Designing a nanobody against a GNAT family N-acetyltransferase

The target is a GNAT family N-acetyltransferase from Alphaproteobacteria, a member of a family that transfers acetyl groups from acetyl-CoA. The sequence shown may be one domain of a longer protein.

Target sequence: MTPSSDDTTNQGASNQADGNADTGREVSDAYIQPAGRLDAPVIAALQNDVFPAEPWSESDVASLIQGPGAIAFLANGRDFGEVMPLGFVLARVAADEAEILTLGVLEDVRRKGLGRRLVESVADKARAQGAQRLHLEVAARNTAARDLYANRQFTEVGRRQNYYDDHGDGPDDAILLSRDLR

The binder is a nanobody, a single antibody domain that usually grips its target with three loops, CDR1, CDR2 and CDR3. Residues are numbered sequentially along each chain, not by an antibody scheme.

Starting nanobody: QVQLVETGGGLVQAGGSLRLSCAASGSISRVVRMGWFRQAPGKEREFVATIRRRSGLAYYADSVKGRFTISRDNGKNMVYLQMHSLKPEDTAIYYCAAFALRSDSSGDVTEYWGQGTQVTVSS

Predicted structure:
Amino acid sequence: MTPSSDDTTNQGASNQADGNADTGREVSDAYIQPAGRLDAPVIAALQNDVFPAEPWSESDVASLIQGPGAIAFLANGRDFGEVMPLGFVLARVAADEAEILTLGVLEDVRRKGLGRRLVESVADKARAQGAQRLHLEVAARNTAARDLYANRQFTEVGRRQNYYDDHGDGPDDAILLSRDLR
Amino acid sequence: QVQLVETGGGLVQAGGSLRLSCAASGSISRVVRMGWFRQAPGKEREFVATIRRRSGLAYYADSVKGRFTISRDNGKNMVYLQMHSLKPEDTAIYYCAAFALRSDSSGDVTEYWGQGTQVTVSS
């Protein structure tokens, strides 16, 4: 039994997908690139911006990126002529299973396809590393994210009642989603 | 609606320092990012610095990196631009900007601009 799957981000395992119901729009000049330990400060800042109730330290992010089976990507784009990070994903492969630990897209660039591209980048990398399935959790009330993942070949495989803390609308369930990578 | 008022501009000798302030008021709950832009006579407005309201993540134009610092005070709804090692090339009208999410859930932002404050750097 490996404790590594839930030792770093039990509140941060939630997935705040970009809510991209309009899958036909793309951010101009945006691209996805692999991320390494030197990107940990940027990823921590993005995590704290997107998930302010679930902040991560730079050192925790660096440890996750350097851990066995780690997969990390940044979504970068241009804003006022400058390249800026717009989103991120952290995932981990263990044996034949992969798990998205966190995925976030900044609020002012959501619904423009970045979340989908981050998911597909993880799926491709995880498959290349031998993973046969890709898992994630998402809040039940996050219908836009659930629709995104359903369109990305994810299916519901479980539910945890009252998993997420009450942020004004009462507790929320976690929906466990899985995608076959084979 | 967001209103922005800049203060702190003025005349300064090269090598000197200035601190610009921007006071934001109105419907600011949807503002996700604020920043500073500048426009010299006969030139297009150019990006100087931006800061994300929630996280404080800041980005700078290459021409000002290491000399300028953007910061915010969310309790006072203020954004600041601390400028050091000023050069004659920094002479411009400096504008504060705020970027607010639209209420229609489109993901697009509405841009709000201040009236600007003049910074003049003498050689």
């Amino acid at each position: 039994m490996t404790p590594s799957s839930d030792d770093t981000t039990n509140q941060g395992a939630s997935n705040q997908a970009d809510g991209n119901a309009d899958t036909g729009r793309e951010v101009s000049d945006a691209y996805i690139q692999p991320a390494g330990r030197l990107d940990a400060p940027v990823i921590a800042a993005l995590q704290n911006d997107v998930f302010p109730a679930e902040p991560w330290s730079e050192s925790d992010v660096a440890s996750l990126i350097q851990g066995p089976g780690a997969i990390a990507f940044l979504a970068n784009g241009r804003d006022f002529g400058e390249v800026m990070p717009l989103g991120f994903v952290l995932a981990r492969v263990a044996a034949d299973e992969a798990e998205i630990l966190t995925l976030g897209v900044l609020e002012d660039v959501r619904r423009k396809g970045l979340g989908r591209r981050l998911v597909e980048s993880v799926a491709d990398k995880a498959r290349a590393q031998g993973a046969q399935r890709l898992h994630l959790e998402v809040a039940a009330r996050n219908t836009a994210a659930r629709d995104l993942y359903a369109n990305r070949q994810f299916t519901e495989v479980g539910r945890r009642q009252n998993y997420y803390d009450d942020h004004g609308d009462g507790p929320d369930d976690a929906i466990l989603l899985s995608r076959d990578l084979r | 609606q967001v209103q922005l008022v800049e203060t702190g501009g003025g005349l300064v000798q090269a090598g000197g320092s200035l601190r610009l302030s921007c006071a934001a008021s109105g419907s600011i709950s949807r503002v996700v990012r604020m920043g500073w832009f500048r426009q010299a006579p006969g030139k297009e407005r150019e990006f100087v610095a931006t800061i994300r309201r929630r996280s404080g993540l800041a980005y700078y134009a290459d021409s000002v990196k290491g000399r300028f610092t953007i910061s915010r005070d969310n309790g006072k709804n203020m954004v600041y631009l601390q400028m050091h090692s000023l050069k004659p090339e920094d002479t411009a009208i400096y504008y504060c900007a705020a970027f607010a999410l639209r209420s229609d859930s489109s993901g697009d932002v509405t841009e709000y601009w201040g009236q600007g404050t003049q910074v003049t750097v003498s050689s």

How does it sit? In the model, the nanobody faces a surface that is partly acidic and partly greasy. Its Arg33 (CDR1), Arg52 and Arg54 (CDR2) reach toward the target's Asp49, Asp79, Glu107 and Asp108. Its Phe37 and Phe47 (framework) and Phe99 (CDR3) lie against the target's Phe80, while Leu57 and Tyr59 (CDR2) cover Ala45, Met84 and Pro85. Every structure and every outcome here is computed, not measured, so whether any of these nanobodies really binds is unknown. Each variant is compared with the parent sequence, meaning the best design so far.

Q: Does the combination Arg54→Glu, Phe99→Leu and Ser106→Phe weaken the interaction between the nanobody and the target?

A: Yes, the prediction is much weaker binding, and the starting design remains the parent sequence. Arg54, in CDR2, pairs with the target's Glu107, lies against Asp49 and Pro52, and hydrogen-bonds to the backbone of Asp49. In CDR3, Phe99 covers Phe80 and Ser106 only grazes Arg111. The variant yields no trustworthy arrangement, so its new contacts can't be read. A likely contributor is charge: glutamate puts a negative group where the target is already negative. With three replacements together, the blame can't be divided.

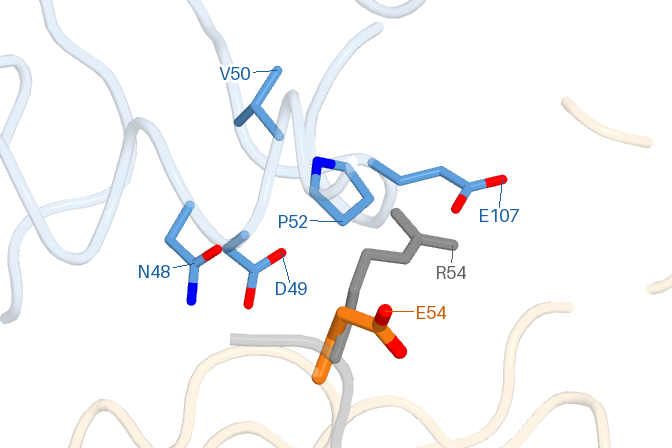
Arg54→Glu beside the target's Asn48, Asp49, Val50, Pro52 and Glu107, with the old side chain gray, the new one orange and the target's residues blue. Here and below, any dashes link polar atoms that lie close in one sampled model; the discussion ignores those that don't recur across predictions.

Q: Is the Arg52→Tyr, Ser55→Tyr variant worse at binding the target than the parent sequence?

A: Yes, it is predicted to be far worse, so neither replacement is kept. Both positions are in CDR2. Arg52 forms salt bridges with the target's Asp49 and Asp108 and lies along Leu106; Ser55 hydrogen-bonds to Asp49. With two tyrosines, the model no longer settles on a reliable pose. Tyrosine is bulky and uncharged, so the loss of Arg52's positive charge between two aspartates probably matters, though the change at 55 could contribute as well.

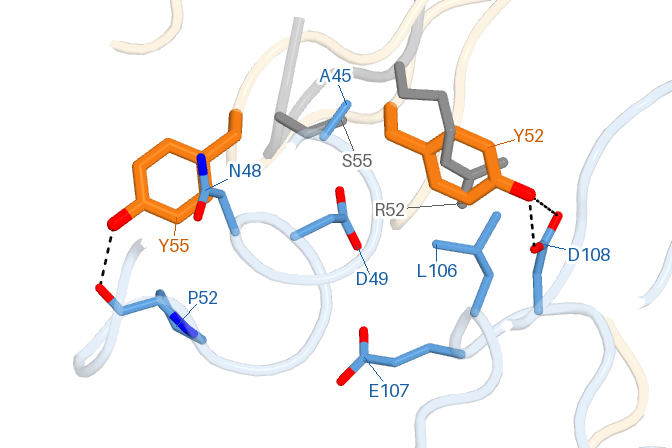
Arg52→Tyr and Ser55→Tyr beside the target's Ala45, Asn48, Asp49, Pro52, Leu106, Glu107 and Asp108.

Q: True or false: compared with the parent sequence, Arg54→Ser with Tyr59→Leu changes binding to the target very little.

A: False; binding is predicted to deteriorate sharply, and the parent sequence stands. Arg54 holds Glu107 and the Asp49 backbone, as before, while Tyr59, further along CDR2, rests on the target's Met84 and Pro85. No dependable pose emerges for the variant. Serine is short and uncharged, so it can't replace the arginine's salt bridge, and leucine lacks tyrosine's aromatic ring. Which loss weighs more is left open.

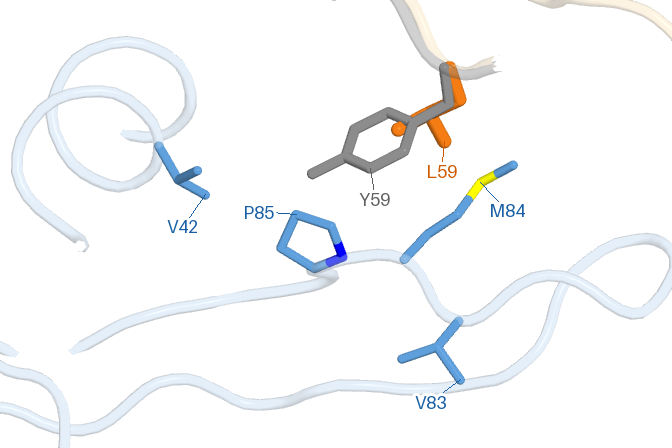
Tyr59→Leu beside the target's Val42, Val83, Met84 and Pro85, with the variant laid onto the earlier design's pose.

Q: Is there any binding benefit from Arg33→Asn, Leu101→Ile and Ser105→Tyr?

A: None; the combination is a large predicted liability and is dropped. Arg33, in CDR1, makes salt bridges with the target's Asp79 and Asp108. In CDR3, Leu101 packs against Glu107 and Asp108, and Ser105 lightly touches Arg111. The modelled complex loses its definition once all three change. Asparagine is polar but neutral, so the missing charge opposite two aspartates is a reasonable suspect, not a proven one.

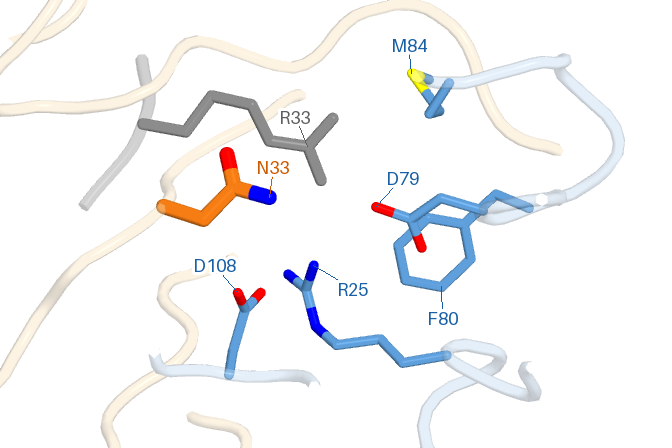
Arg33→Asn beside the target's Arg25, Asp79, Phe80, Met84 and Asp108.

Q: Does Leu57→Phe together with Tyr59→Trp weaken the interaction between the nanobody and the target?

A: No, the interaction is predicted to tighten, and both CDR2 replacements enter the parent sequence. Leu57 touches the target's Ala45; Phe57 touches Ala45 and Pro85. Tyr59 covers Met84 and Pro85; Trp59 covers those plus Val42, and its side chain hydrogen-bonds to the backbone of Val83. There is some trading elsewhere: the nanobody's Trp113 gains contact with Phe80, while Phe47 loses its contact there and Arg54 no longer packs on Asp49. The probable reason for the gain is that larger aromatic side chains bury more of this nonpolar patch. The pair was changed together, so its shares can't be separated.

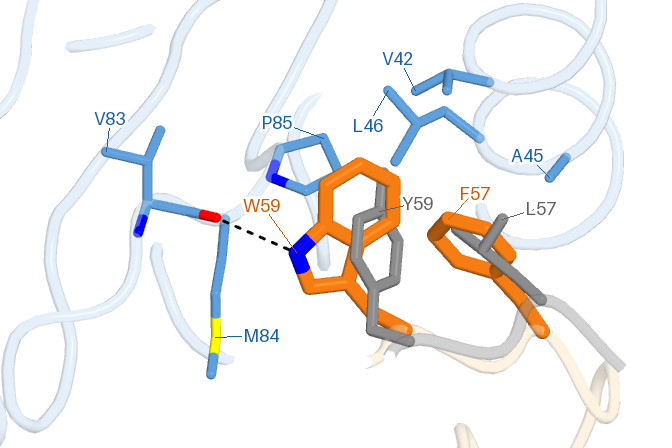
Leu57→Phe and Tyr59→Trp beside the target's Val42, Ala45, Leu46, Val83, Met84 and Pro85.

Q: Is the Arg52→Asn, Glu111→Ser variant worse at binding the target than the parent sequence?

A: Yes, it is predicted to be far worse, and the parent sequence is unchanged. This time the new contacts can be read. Asn52 still hydrogen-bonds to the target's Asp49 and packs on it, but the salt bridges to Asp49 and Asp108 are gone, as is the contact with Leu106. Glu111, in CDR3, only skims the target around Arg25, and Ser111 does much the same. The whole pose shifts, and Phe57 leaves Pro85. Asparagine is shorter than arginine and carries no charge, which may be why one surviving hydrogen bond is not enough.

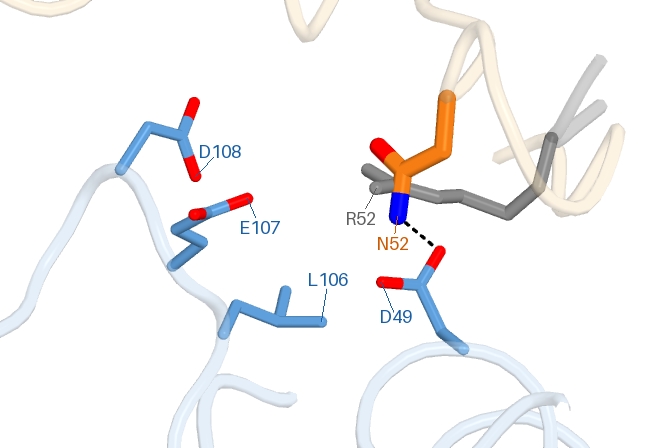
Arg52→Asn beside the target's Asp49, Leu106, Glu107 and Asp108.

Q: True or false: compared with the parent sequence, Trp59→Asn with Gly107→Tyr changes binding to the target very little.

A: False; binding is predicted to deteriorate badly, and Trp59 and Gly107 both stay. In CDR2, Trp59 lies over Val42, Met84 and Pro85 and bonds to the Val83 backbone; Asn59 merely grazes Glu82, Val83 and Met84. In CDR3, Gly107 makes only light contact, whereas Tyr107 packs on the target's Arg110 and Arg111. So one position gains contact as the other loses it, and the pose moves. A small polar side chain is a poor match for a greasy patch, which may explain much of the loss, although Tyr107 isn't cleared.

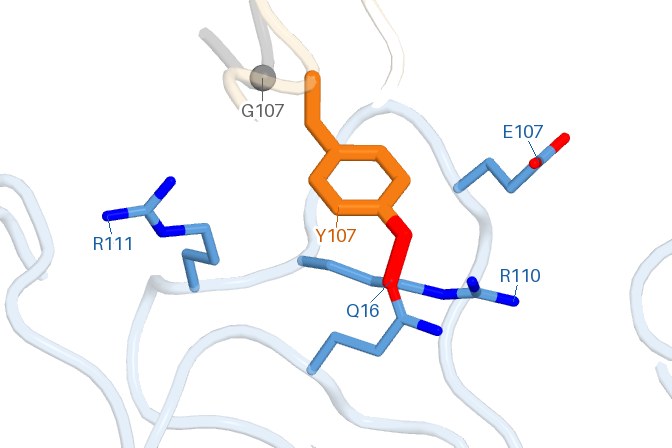
Gly107→Tyr beside the target's Gln16, Glu107, Arg110 and Arg111, with the old binder laid onto the new pose.

Q: Is there any binding benefit from Asp104→Glu, Ser105→Gly and Ser106→Phe?

A: No benefit and no harm is predicted, so the parent sequence stays as it is. All three sit in CDR3. Residue 104 has no lasting target contact either way. Ser105 hydrogen-bonds to Arg111 through its own backbone, and Gly105 only brushes that residue. Phe106 now packs on Glu107 and Arg111, where Ser106 barely reached. One plausible reading is that the new packing offsets the lost hydrogen bond. Extra contact at this edge, at any rate, brings no predicted gain.

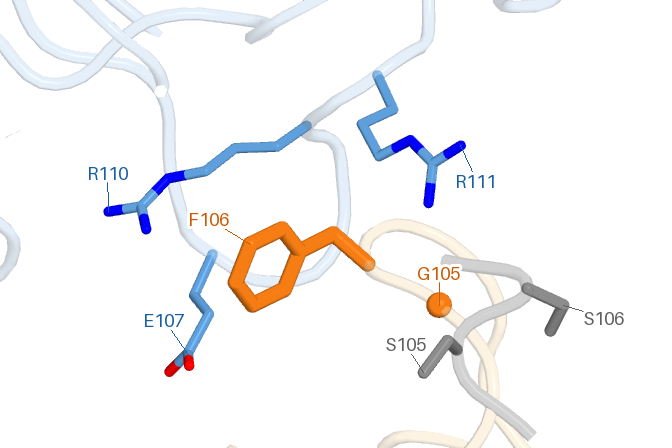
Ser105→Gly and Ser106→Phe beside the target's Glu107, Arg110 and Arg111, with the old binder laid onto the new pose.

Q: Does Leu101→Ile with Ser105→Arg weaken the interaction between the nanobody and the target?

A: No, the interaction is predicted to be essentially unaffected, and neither CDR3 replacement is adopted. Ile101 packs on the target's Glu107 and Asp108 just as Leu101 does. Arg105 keeps the hydrogen bond to Arg111, since the nanobody's backbone makes it. Leucine and isoleucine are similar in size and equally nonpolar, so the matching result at 101 is unsurprising.

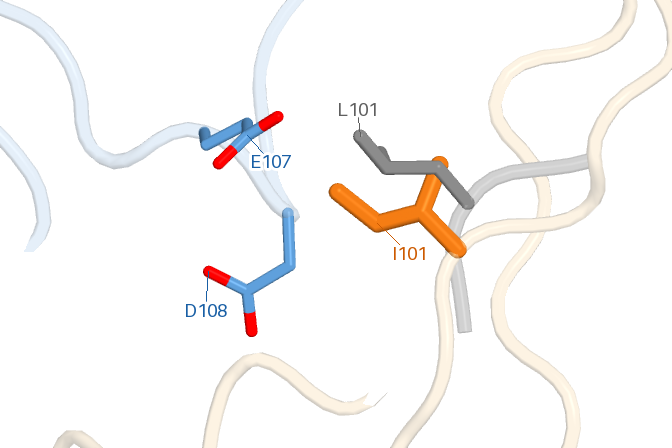
Leu101→Ile beside the target's Glu107 and Asp108.

Q: Is the Val32→Phe, Ser105→Thr variant worse at binding the target than the parent sequence?

A: Yes, it is predicted to be far worse, and both replacements are discarded. Val32, in CDR1, packs on the target's Asp108, and Ser105 bonds to Arg111 through its backbone. No credible placement of the variant comes out of the modelling. Phenylalanine is much larger than valine and may crowd this spot. Position 105 has just accepted glycine and arginine in variants of equal standing, which makes threonine a weaker suspect, but no variant tests either change alone.

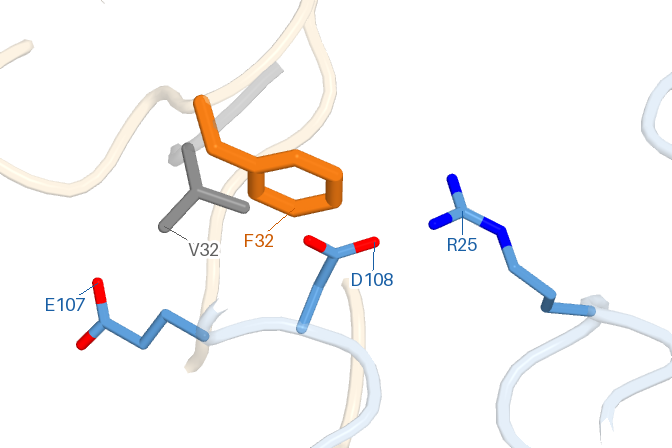
Val32→Phe beside the target's Arg25, Glu107 and Asp108.

Q: True or false: compared with the parent sequence, Arg52→His with Trp59→Ile changes binding to the target very little.

A: False; binding is predicted to deteriorate greatly, so Arg52 and Trp59 remain. Arg52 bridges Asp49 and Asp108, and Trp59 covers the Val42, Met84 and Pro85 patch. With both CDR2 residues changed, the model can't place the nanobody with confidence. Histidine is shorter than arginine and often neutral, while isoleucine is greasy but has no aromatic ring. Either change could hurt, and the result doesn't say which does.

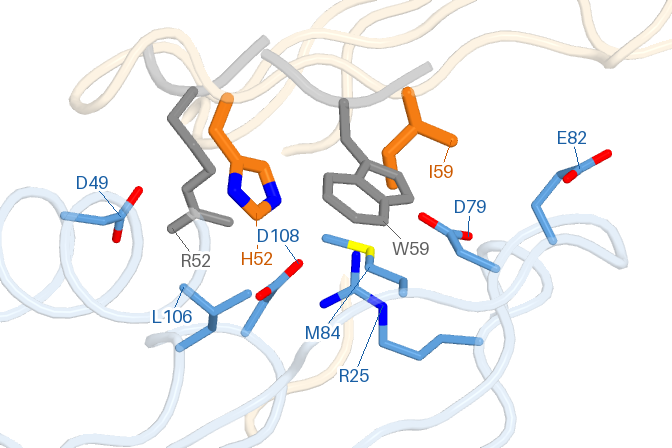
Arg52→His and Trp59→Ile beside the target's Arg25, Asp49, Asp79, Glu82, Met84, Leu106 and Asp108.

Q: Is there any binding benefit from Arg53→Leu, Phe99→Lys and Ser105→Gly?

A: Yes, a predicted benefit, and all three join the parent sequence. Residue 53, in CDR2, has no steady target contact before or after. Gly105, in CDR3, keeps the backbone hydrogen bond to Arg111. The visible change is at 99, also in CDR3: Phe99 has no steady contact in this parent, while Lys99 forms salt bridges with the target's Asp79 and Asp108 and packs on Phe80. The pose shifts too. Arg33 and Thr50 now meet Phe80, and Arg33 no longer crowds the target's like-charged Arg25, though Trp59 loses its hydrogen bond to Val83. A positive lysine between two aspartates is the likeliest source of the gain, but it isn't isolated.

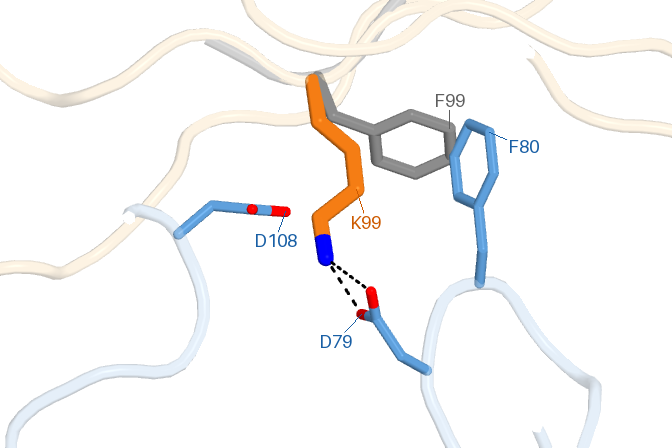
Phe99→Lys beside the target's Asp79, Phe80 and Asp108, with the old binder laid onto the new pose.

Q: Does the combination Arg54→Glu, Ala97→Tyr and Asp104→Tyr weaken the interaction between the nanobody and the target?

A: Yes, it is predicted to weaken it, and the parent sequence holds. In CDR2, Arg54 has a salt bridge with Asp49, a hydrogen bond to that residue's backbone and contact with Pro52; Glu54 only grazes Pro52. In CDR3, residue 97 packs on Phe80 before and after, and Tyr104 lightly touches Glu107. Some contacts return, including Trp59's bond to the Val83 backbone, yet Arg33 and Thr50 lose Phe80. Negative glutamate near Asp49 again looks unfavorable, though the two tyrosines may share the blame.

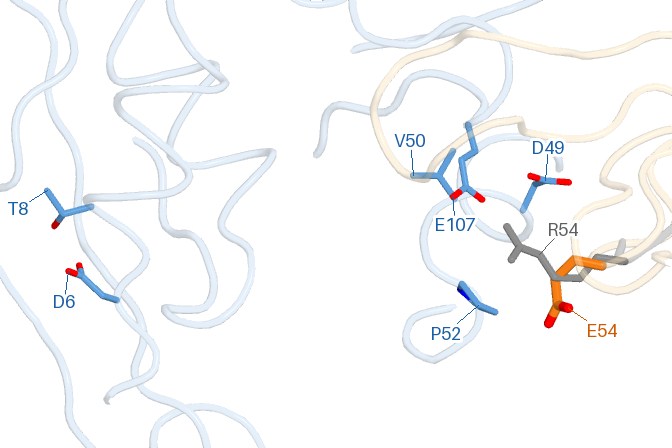
Arg54→Glu beside the target's Asp6, Thr8, Asp49, Val50, Pro52 and Glu107.

Q: Is the Leu101→His, Asp108→Ser variant worse at binding the target than the parent sequence?

A: Yes, it is predicted to be worse, and neither CDR3 replacement is kept. Leu101 packs on the target's Glu107 and Asp108; His101 keeps only Asp108. The nanobody's own Asp108 forms a salt bridge with the target's Lys112, and Ser108 has no steady partner. Arg54 does gain a salt bridge with Glu107, but that doesn't rescue the prediction. Serine has no charge to offer Lys112, which may account for part of the loss.

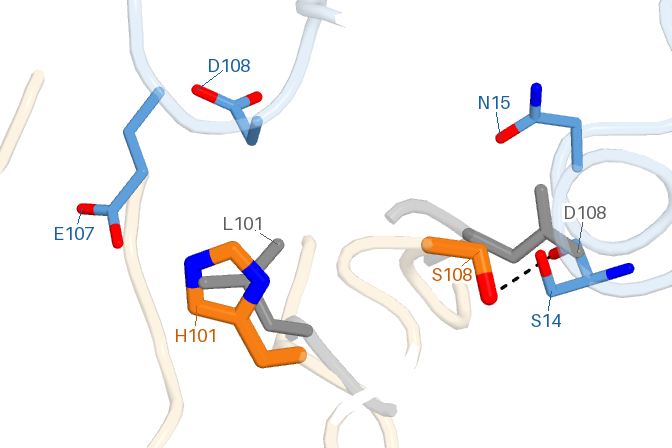
Leu101→His and Asp108→Ser beside the target's Ser14, Asn15, Glu107 and Asp108, with the old binder laid onto the new pose.

Q: True or false: compared with the parent sequence, Ala58→Pro with Val109→Thr changes binding to the target very little.

A: False; binding is predicted to improve, and both replacements are carried forward. The contacts hardly explain it. Residue 58, in CDR2, has no steady target contact as alanine or as proline. Val109, in CDR3, packs on the target's Asp108, and Thr109 touches it more lightly. Elsewhere, Lys99 now packs on that aspartate, while the nanobody's Asp108 loses Lys112. The cause stays open.

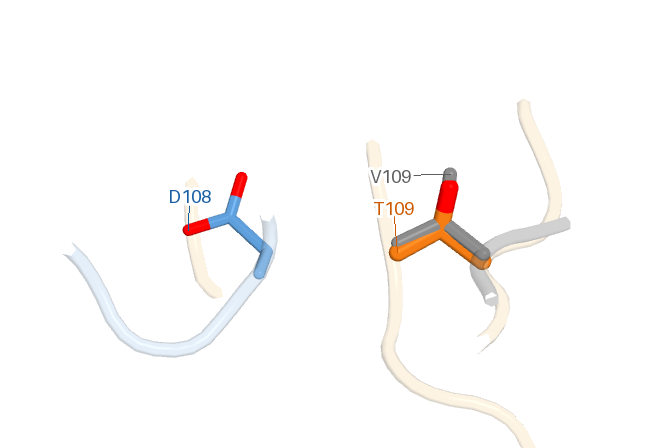
Val109→Thr beside the target's Asp108.

Q: Is there any binding benefit from Ser55→Gln and Ala98→Thr?

A: No benefit and no harm is predicted, so the parent sequence keeps Ser55 and Ala98. In CDR2, Gln55 retains the hydrogen bond to Asp49 and adds packing on Ala45 and a hydrogen bond to its backbone. In CDR3, residue 98 only grazes Phe80 either way. Against that, Arg52 stops packing on Asp49 and Phe57 gives up Leu46 for Val42. The longer side chain's gains may simply be cancelled by these small losses.

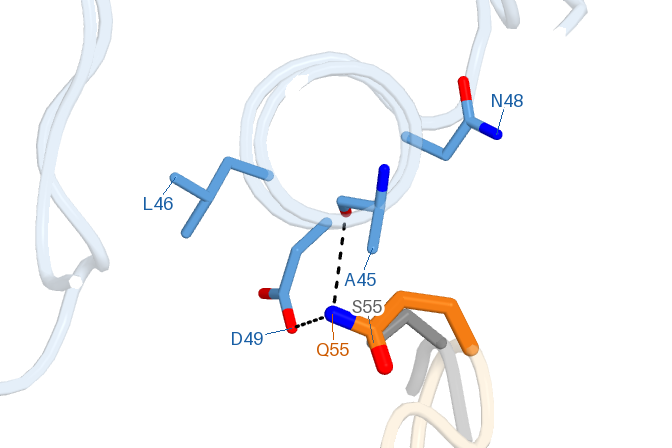
Ser55→Gln beside the target's Ala45, Leu46, Asn48 and Asp49.

The best design overall is therefore the parent sequence reached with Ala58→Pro and Val109→Thr. It also carries Leu57→Phe, Tyr59→Trp, Arg53→Leu, Phe99→Lys and Ser105→Gly. It is predicted to bind far better than the starting design, with a confidently modelled interface.

Final nanobody: QVQLVETGGGLVQAGGSLRLSCAASGSISRVVRMGWFRQAPGKEREFVATIRLRSGFPWYADSVKGRFTISRDNGKNMVYLQMHSLKPEDTAIYYCAAKALRSDGSGDTTEYWGQGTQVTVSS

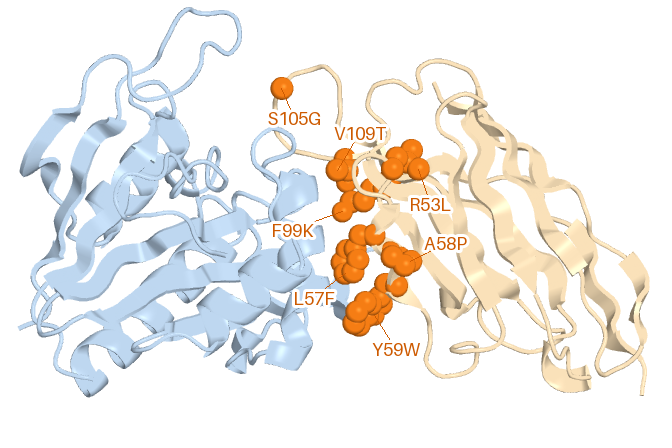
The whole final complex, with the target pale blue, the binder pale orange and the side chains that differ from the start shown as orange spheres.

What does this target want from a binder? The predictions favor positive charge facing its acidic residues. Arginine at 52 serves Asp49 and Asp108; tyrosine, asparagine and histidine there all appear in much weaker variants. Arginine at 54 serves Asp49 and Glu107, and glutamate or serine there always accompanies a loss. Arginine at 33 and lysine at 99 face Asp79, with lysine also reaching Asp108. Each of these replacements came with others, so the pattern is suggestive, not proven.

Beside the charges, the predictions favor large aromatic side chains in CDR2: phenylalanine at 57 over Ala45 and Leu46, and tryptophan at 59 over Met84 and Pro85. Asparagine, isoleucine and leucine at 59 all belong to losing combinations. At 101, leucine or isoleucine seems to serve equally well, while histidine appears only in weaker company.

Other positions look more forgiving. Residue 105 accepts glycine or arginine, and 55 accepts glutamine, without a predicted penalty. What to avoid, on this evidence, is negative charge at 54, loss of charge at 33 or 52, and small or non-aromatic side chains at 59. Added bulk at 32 or 107 also deserves caution, since it has been seen only in variants that fare much worse.